User: The target is the DUF1828 domain-containing protein from Ligilactobacillus agilis.

Target sequence: MQTNLISNVMPIDNDSVVITSIAVDYLHDSIEIFKNKDGVLSDDGYTFNNLVNLLDFAKSWDNDEIERVCSRYGCTFNGDTSELICESGNIVYFIQCLTAVEAHVSALANFRVFSSVDKELSSLIDTLDNSQN

Starting nanobody, numbered sequentially along the chain: EVQLVESGGGLVQAGESLRLSCAASGSISYIREMGWYRQPPGKQREGVAAIGRQGNAIYAESVKGRFAISKANAKNTVYLQMNSLRPEDTAVYYCKVYLPRKRYWGQGTQVTVSS

Predicted complex (target, then binder):
């Protein structure tokens, strides 16, 4: 069985191509990756837009935590452009990064809905912890 | 270079339905995603629904089960069927189209739901 992670490559201007993968995102659409002339990969801000703007998971999106998730895969998050970026050009690691960011944010968003009872307990625990430090 | 024309808004009573349309024209080689956003009075613009290239849809929690997004690829047109409308659905509704590295917004269409 031949397994190809990449299903299509299409030029979008003189500098860049769109790479379509067989992996799917949170919408169950094929993940698309933009590659510039220097080999740098970007998601064009698509992950941030879907999770924060469409799904309203803004409270679960913390730039420092997203950067830490990205660093596990040699990737970064640009808070100015809202892009996930992989400068190494490693497509496999970048797809893993995109998937990990989606999982991180959606899990936290679902956890917040679950935790209304835990909010009152956490406030009590914080009171006790602050008496130590 | 890409123009978006929304239509289908108006004034309706609670419980009624409306269907919004957004047609994209101009220099269009590839659409990544089409979606609907809305701005309620005195609030920030919020996402409503989006449909990806393969036809998979995502919805804001507040509209799941009541709204349905669909598209006609041959016309570069996205639709929003809004059923069981409530007064809190009152807003200016905007179409958004994602092309690679480009994002276009429509001018907005008013939807008003009276109780």
């Amino acid at each position: 069985m031949q397994t190809n992670l990449i299903s299509n490559v299409m030029p979008i201007d003189n500098d860049s191509v769109v790479i379509t993968s067989i992996a799917v995102d949170y919408l169950h659409d094929s993940i698309e990756i933009f590659k510039n002339k220097d080999g740098v990969l970007s998601d064009d801000g698509y992950t941030f837009n879907n999770l924060v703007n469409l799904l309203d998971f803004a409270k679960s999106w913390d730039n420092d935590e997203i950067e830490r998730v990205c660093s596990r895969y040699g990737c970064t998050f640009n808070g100015d452009t809202s892009e996930l970026i992989c400068e190494s050009g490693n497509i496999v690691y970048f797809i893993q990064c995109l998937t990990a960011v989606e999982a991180h944010v959606s899990a936290l968003a679902n956890f917040r809905v679950f935790s209304s009872v835990d909010k009152e307990l956490s406030s009590l625990i914080d009171t006790l912890d602050n008496s130590q430090n | 270079e890409v123009q978006l024309v929304e239509s289908g808004g108006g004034l309706v009573q609670a419980g009624e339905s409306l269907r919004l349309s957004c047609a994209a024209s101009g220099s269009i080689s590839y659409i990544r995603e089409m979606g609907w956003y809305r701005q309620p009075p005195g609030k920030q613009r919020e996402g409503v629904a989006a449909i990806g290239r393969q036809g998979n849809a995502i919805y804001a929690e507040s509209v799941k089960g009541r709204f349905a997004i669909s598209k006609a690829n041959a016309k570069n047109t996205v639709y929003l069927q809004m059923n069981s409308l409530r007064p809190e659905d009152t807003a200016v509704y905007y179409c958004k189209v994602y092309l690679p590295r480009k994002r276009y917004w429509g001018q907005g269409t008013q939807v008003t739901v009276s109780s």

All structures and binding outcomes here are computer predictions, not measurements.

The first mutant is G52T+Q54E+I58L, in CDR2. Binder G52 grazes target D29, Q54 hydrogen-bonds to target D29 and S30, and I58 rests against target L27 and L55. What happens?

Advisor: The modelled interface improves, and this becomes the running best. T52 hydrogen-bonds to target D29, and L58 adds contact with target N50. E54 bonds to both the side chain and backbone of target S30, though it sits near the like-charged D29. A better fit along this loop may explain the gain, but no single substitution can be credited.

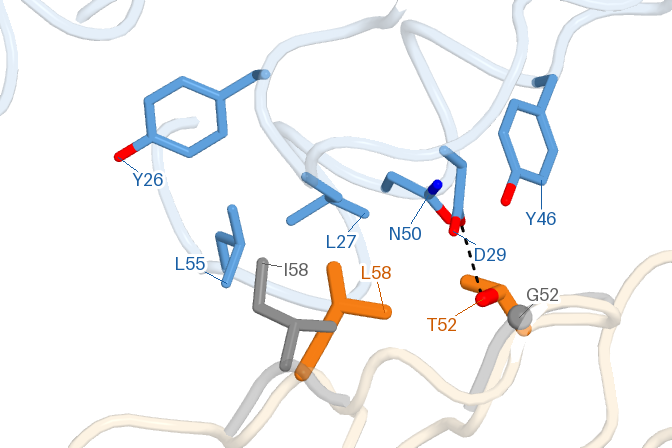
I58L and G52T near target L27, D29, N50 and L55, with old side chains gray, new ones orange and target residues blue. The close-ups each come from a single predicted structure, whose polar contacts are dashed; the text follows the consensus of the predictions, so the two can differ.

User: What about R103P in CDR3? The arginine forms a salt bridge with target D44 and bonds to its backbone.

Advisor: It is predicted to diminish binding. P103 makes no lasting target contact, and losing the charge pairing with D44 is the likely cost.

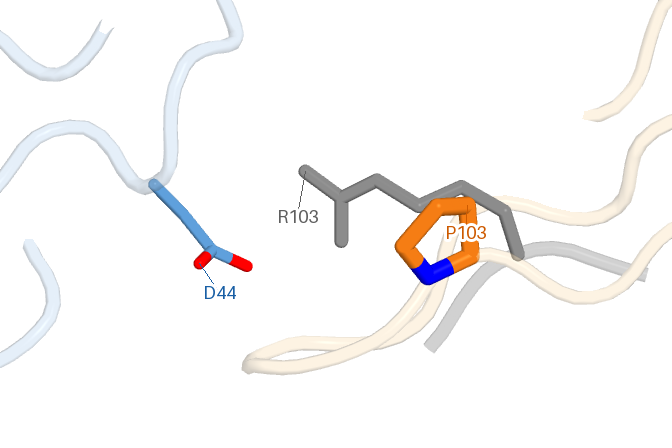
R103P beside target D44.

User: Next is Y98W, also in CDR3. The tyrosine lies against target Y46 and N49 and bonds to the backbone of target D44 and Y46.

Advisor: This mutant comes out ahead in the prediction and is the new running best. W98 keeps contact with target Y46 and N49, adds G45 and hydrogen-bonds to D44, while binder R101 gains a bond to target S42. The larger ring probably covers the start of this helix more fully.

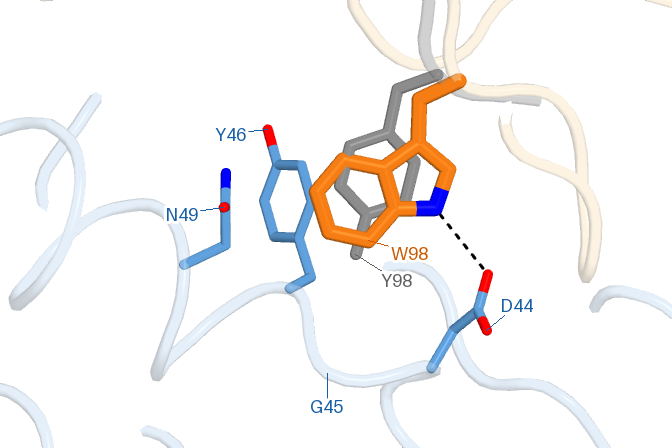
Y98W with target D44, G45, Y46 and N49.

User: And L58G+L99I? Binder L58 touches target L27, N50 and L55, while L99 in CDR3 only brushes target D44.

Advisor: The modelled interface deteriorates. I99 stays just as peripheral, and G58 merely skims target L54 and L55. Removing a side chain from this leucine-rich patch is the likelier cause, although neither substitution is tested alone.

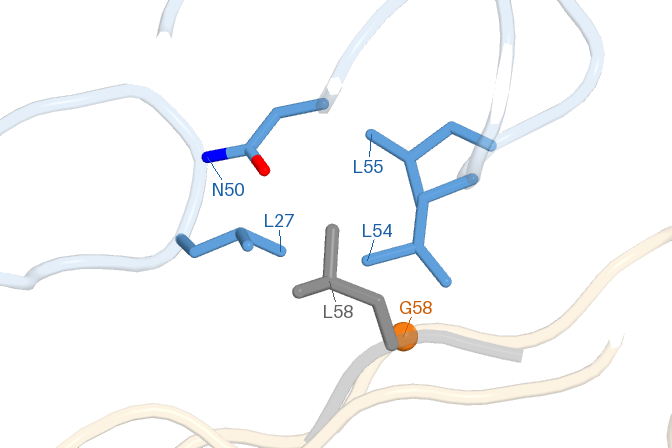
L58G near target L27, N50, L54 and L55.

User: How does R32W+R53G+L58Y fare? Binder R32 in CDR1 and R53 in CDR2 both form salt bridges with target E32, and R32 also touches target Y46. L58 sits against target L27, N50 and L55.

Advisor: It falls behind in the prediction. W32 contacts target V18 and E32 and hydrogen-bonds to D44, G53 has no stable contact, and Y58 meets target L27, L54 and L55. Leaving target E32 without these positive partners may outweigh the new contacts.

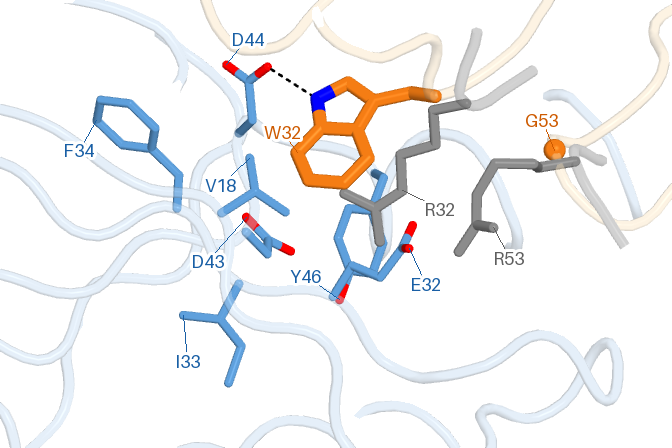
R32W and R53G around target V18, E32, D44 and Y46.

User: What does A50I do? This CDR2 alanine touches target L54.

Advisor: Predicted binding diminishes. I50 still touches only that leucine, while binder L58 shifts from target N50 to L54. The branched side chain may crowd its neighbours without gaining a new partner.

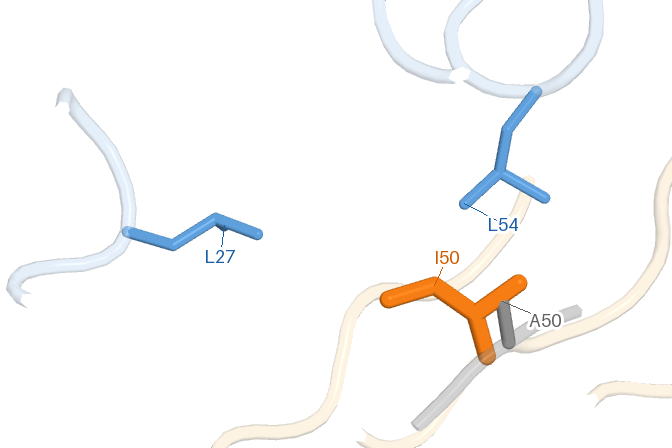
A50I near target L27 and L54.

User: Now E33F in CDR1. The glutamate lies against target Y46 and hydrogen-bonds to target N50.

Advisor: The modelled interface deteriorates sharply. F33 touches target Y46 and L54 but cannot make the bond to N50, and binder R101 loses its bond to target S42 and its salt bridge with D44. A bulky nonpolar ring seems to suit this polar spot poorly and to disturb contacts farther away.

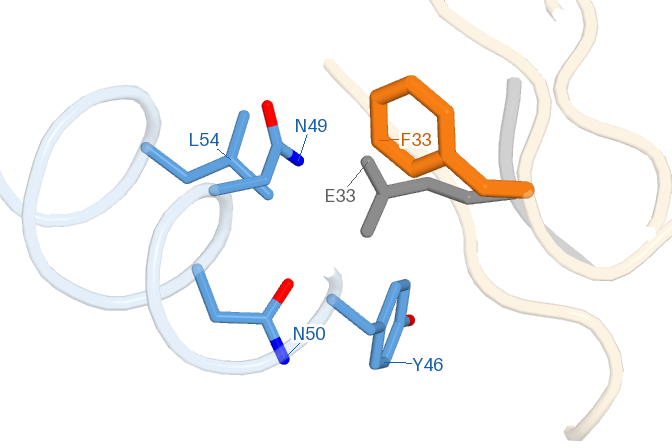
E33F among target Y46, N49, N50 and L54.

User: What about P100F? This CDR3 proline nestles against target I12, V18 and F34.

Advisor: Predicted binding is essentially unchanged, so the running best keeps proline. F100 retains target V18 and trades I12 and F34 for E32. This hydrophobic sheet surface apparently tolerates a larger ring without rewarding it.

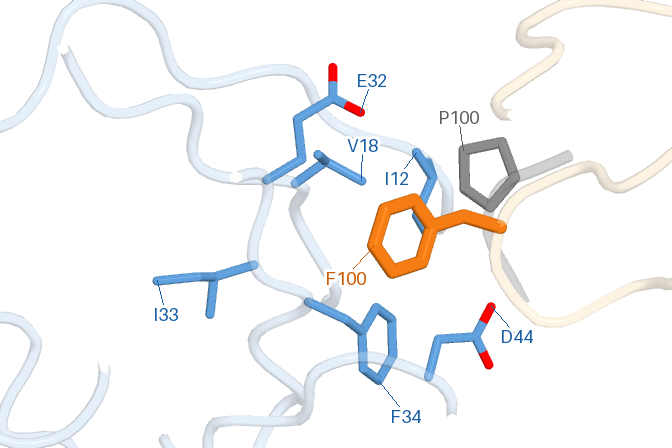
P100F near target I12, V18, E32 and F34.

User: Next is Y30R+W98L. Binder Y30 in CDR1 touches target M10 and V18 and hydrogen-bonds to E32. W98 covers target G45, Y46 and N49 and bonds to D44.

Advisor: The pair is predicted to diminish binding. R30 keeps target M10 and forms a salt bridge with E32, but L98 retains only target Y46. Reduced coverage at 98 would fit the earlier gain from tryptophan, though Y30R may contribute too.

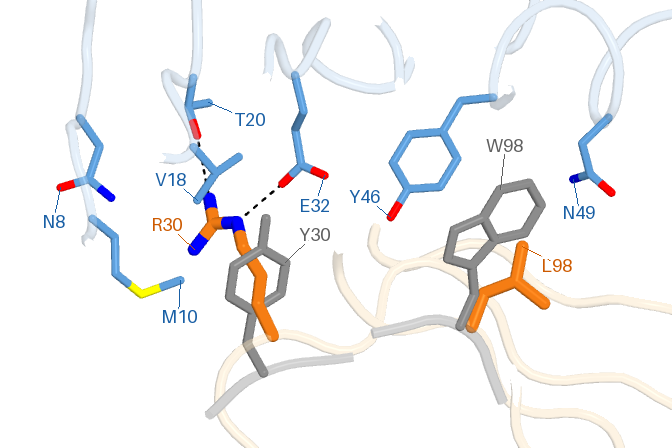
Y30R and W98L with target M10, V18, E32, Y46 and N49.

User: And R32M+E54R? Binder R32 pairs with target E32 and touches Y46. Binder E54 lies against target D29 and bonds to the side chain and backbone of S30.

Advisor: This one comes out behind in the prediction. M32 touches only target F34, giving up the salt bridge, and R54 still bonds to target S30 but not to its backbone. Either loss could matter.

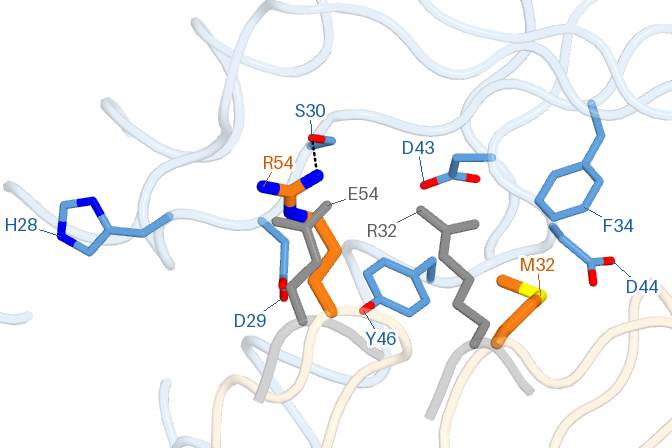
R32M and E54R near target D29, S30, F34 and Y46.

User: What about E54R alone, replacing the glutamate that bonds to target S30 beside the negative D29?

Advisor: The modelled interface deteriorates. R54 touches target D29 without forming a salt bridge, and keeps a bond to S30 while losing the one to its backbone. That backbone bond, which arginine is poorly suited to accept, may matter more than relieving the charge repulsion.

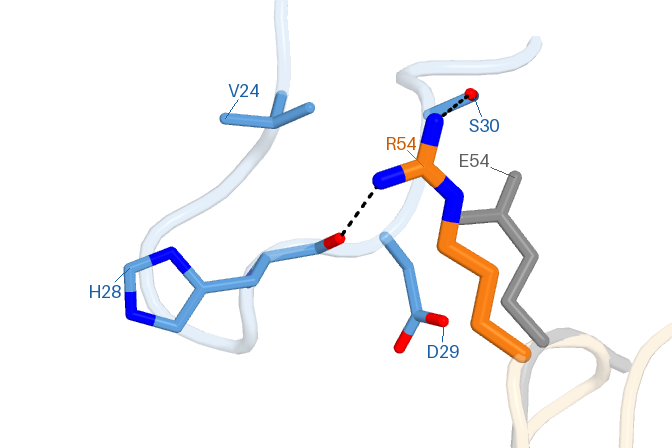
E54R beside target H28, D29 and S30.

User: And E54L, at that same contact with target D29 and S30?

Advisor: Leucine is also predicted to diminish binding. It touches both target residues but hydrogen-bonds to neither. Together with the arginine result, this suggests that the loop favors a hydrogen-bond acceptor here.

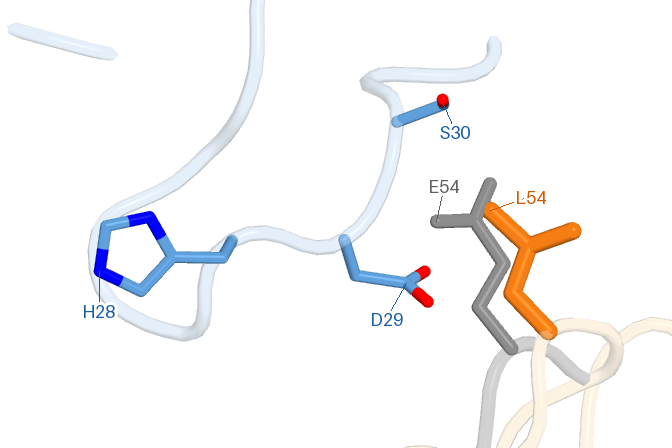
E54L beside target H28, D29 and S30.

User: How about R53Q+P100W+R101P? Binder R53 pairs with target E32, and P100 touches target I12, V18 and F34. R101 in CDR3 leans on target F34, bonds to S42 and forms salt bridges with D44 and E83.

Advisor: The mutant comes out behind in the prediction. W100 spreads over target V18, I33, F34, D43 and D44, but Q53 has no persistent contact and P101 keeps only target F34. The lost salt bridges plausibly cost more than the ring adds.

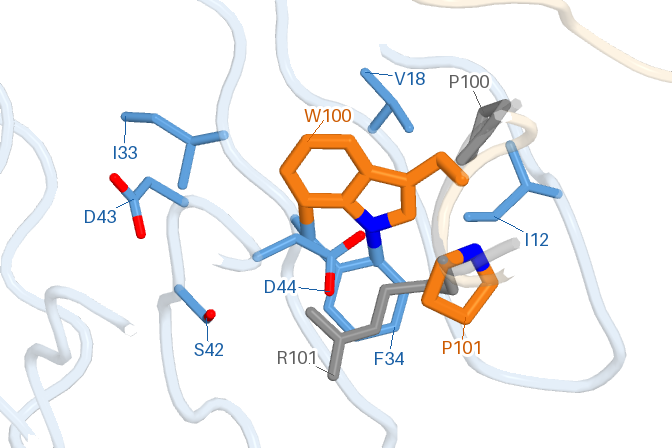
P100W and R101P near target V18, F34, S42 and D44.

User: What does Y30F do? The tyrosine rests on target M10, V18 and E32 and hydrogen-bonds to that glutamate.

Advisor: The modelled interface holds about level, and the running best keeps tyrosine. F30 touches the same residues without the hydrogen bond, so the hydroxyl appears dispensable.

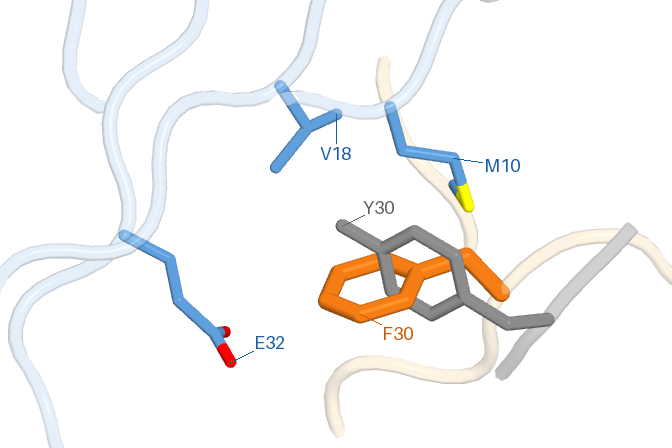
Y30F with target M10, V18 and E32.

User: Next is L58F+R101A. Binder L58 contacts target L27, N50 and L55, and R101 engages target F34, S42, D44 and E83.

Advisor: Predicted binding diminishes greatly. F58 reaches only target L27, and A101 keeps just its backbone bond to target D44. Hydrophobic contact and salt bridges are lost together, so their shares cannot be separated.

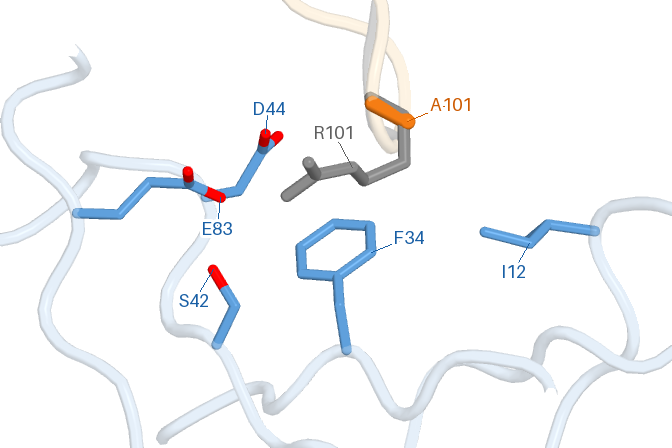
R101A near target F34, S42, D44 and E83.

User: What about I28V+E33Q in CDR1? Binder I28 has no regular target contact, while E33 touches target Y46 and bonds to N50.

Advisor: The pair is predicted to boost binding and becomes the running best. V28 likewise stays off the target, and Q33 keeps the glutamate's contacts, so the contacts do not explain the gain. Shedding a negative charge while preserving the hydrogen bond might help against this acidic surface, but I28V could also act indirectly.

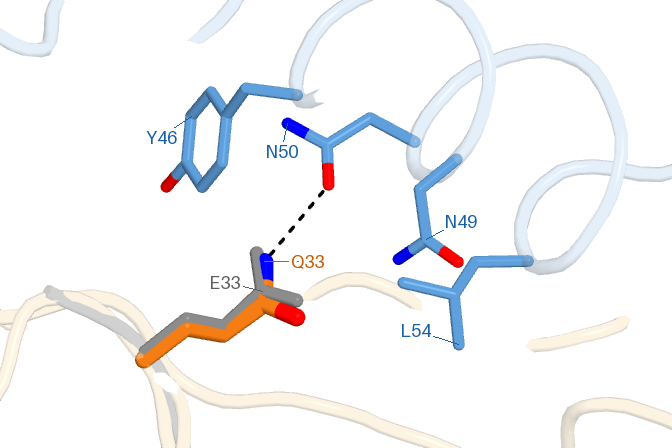
E33Q with target Y46, N49, N50 and L54.

User: And A50P+L58N+R101K? Binder A50 touches target L54, L58 now contacts target L27, N50, L54 and L55, and R101 engages target F34, S42, D44 and E83.

Advisor: It comes out far behind in the prediction. P50 still touches target L54, but N58 keeps only L27. K101 retains target F34 and the backbone bond to D44, yet loses the S42 bond and the salt bridges. Lysine may not reproduce arginine's broad bonding geometry, and polar asparagine probably suits the leucine patch poorly, though neither effect is isolated.

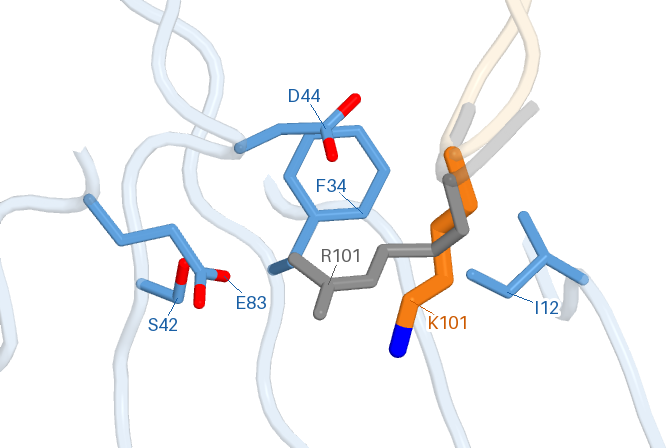
R101K near target F34, S42, D44 and E83.

User: Which design is best overall, and what does this target want from a binder?

Advisor: The best carries I28V+E33Q+G52T+Q54E+I58L+Y98W. It is far ahead of the start in predicted binding, with a confidently modelled interface.

Final sequence: EVQLVESGGGLVQAGESLRLSCAASGSVSYIRQMGWYRQPPGKQREGVAAITREGNALYAESVKGRFAISKANAKNTVYLQMNSLRPEDTAVYYCKVWLPRKRYWGQGTQVTVSS

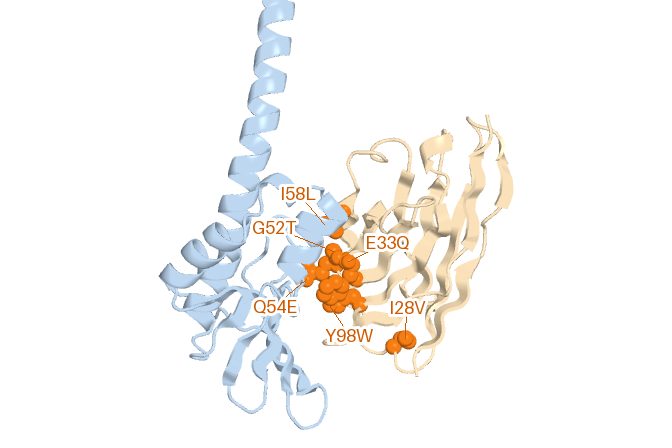
The whole final complex, with the target pale blue, the binder pale orange and side chains that differ from the start as orange spheres.

In CDR3, the predictions favor tryptophan at 98, against target G45, Y46 and N49, and arginines at 101 and 103 facing target D44, with R101 also reaching S42 and E83. Proline or phenylalanine serves at 100, on the hydrophobic sheet around target V18.

In CDR1, they favor an aromatic ring at 30 beside target M10, arginine at 32 paired with target E32, and a polar residue such as glutamine at 33 bonding to target N50.

In CDR2, they favor small alanine at 50 and leucine at 58 against the patch of target L27, L54 and L55. Threonine at 52 and glutamate at 54 supply hydrogen bonds to target D29 and S30.

The evidence for binder positions 32, 52, 58 and 101, and for glutamine at 33, comes only from combined substitutions and is less certain. Overall, the predictions argue against stripping arginines from the acidic contacts, adding nonpolar bulk at 33 or 50, and placing arginine or leucine at 54.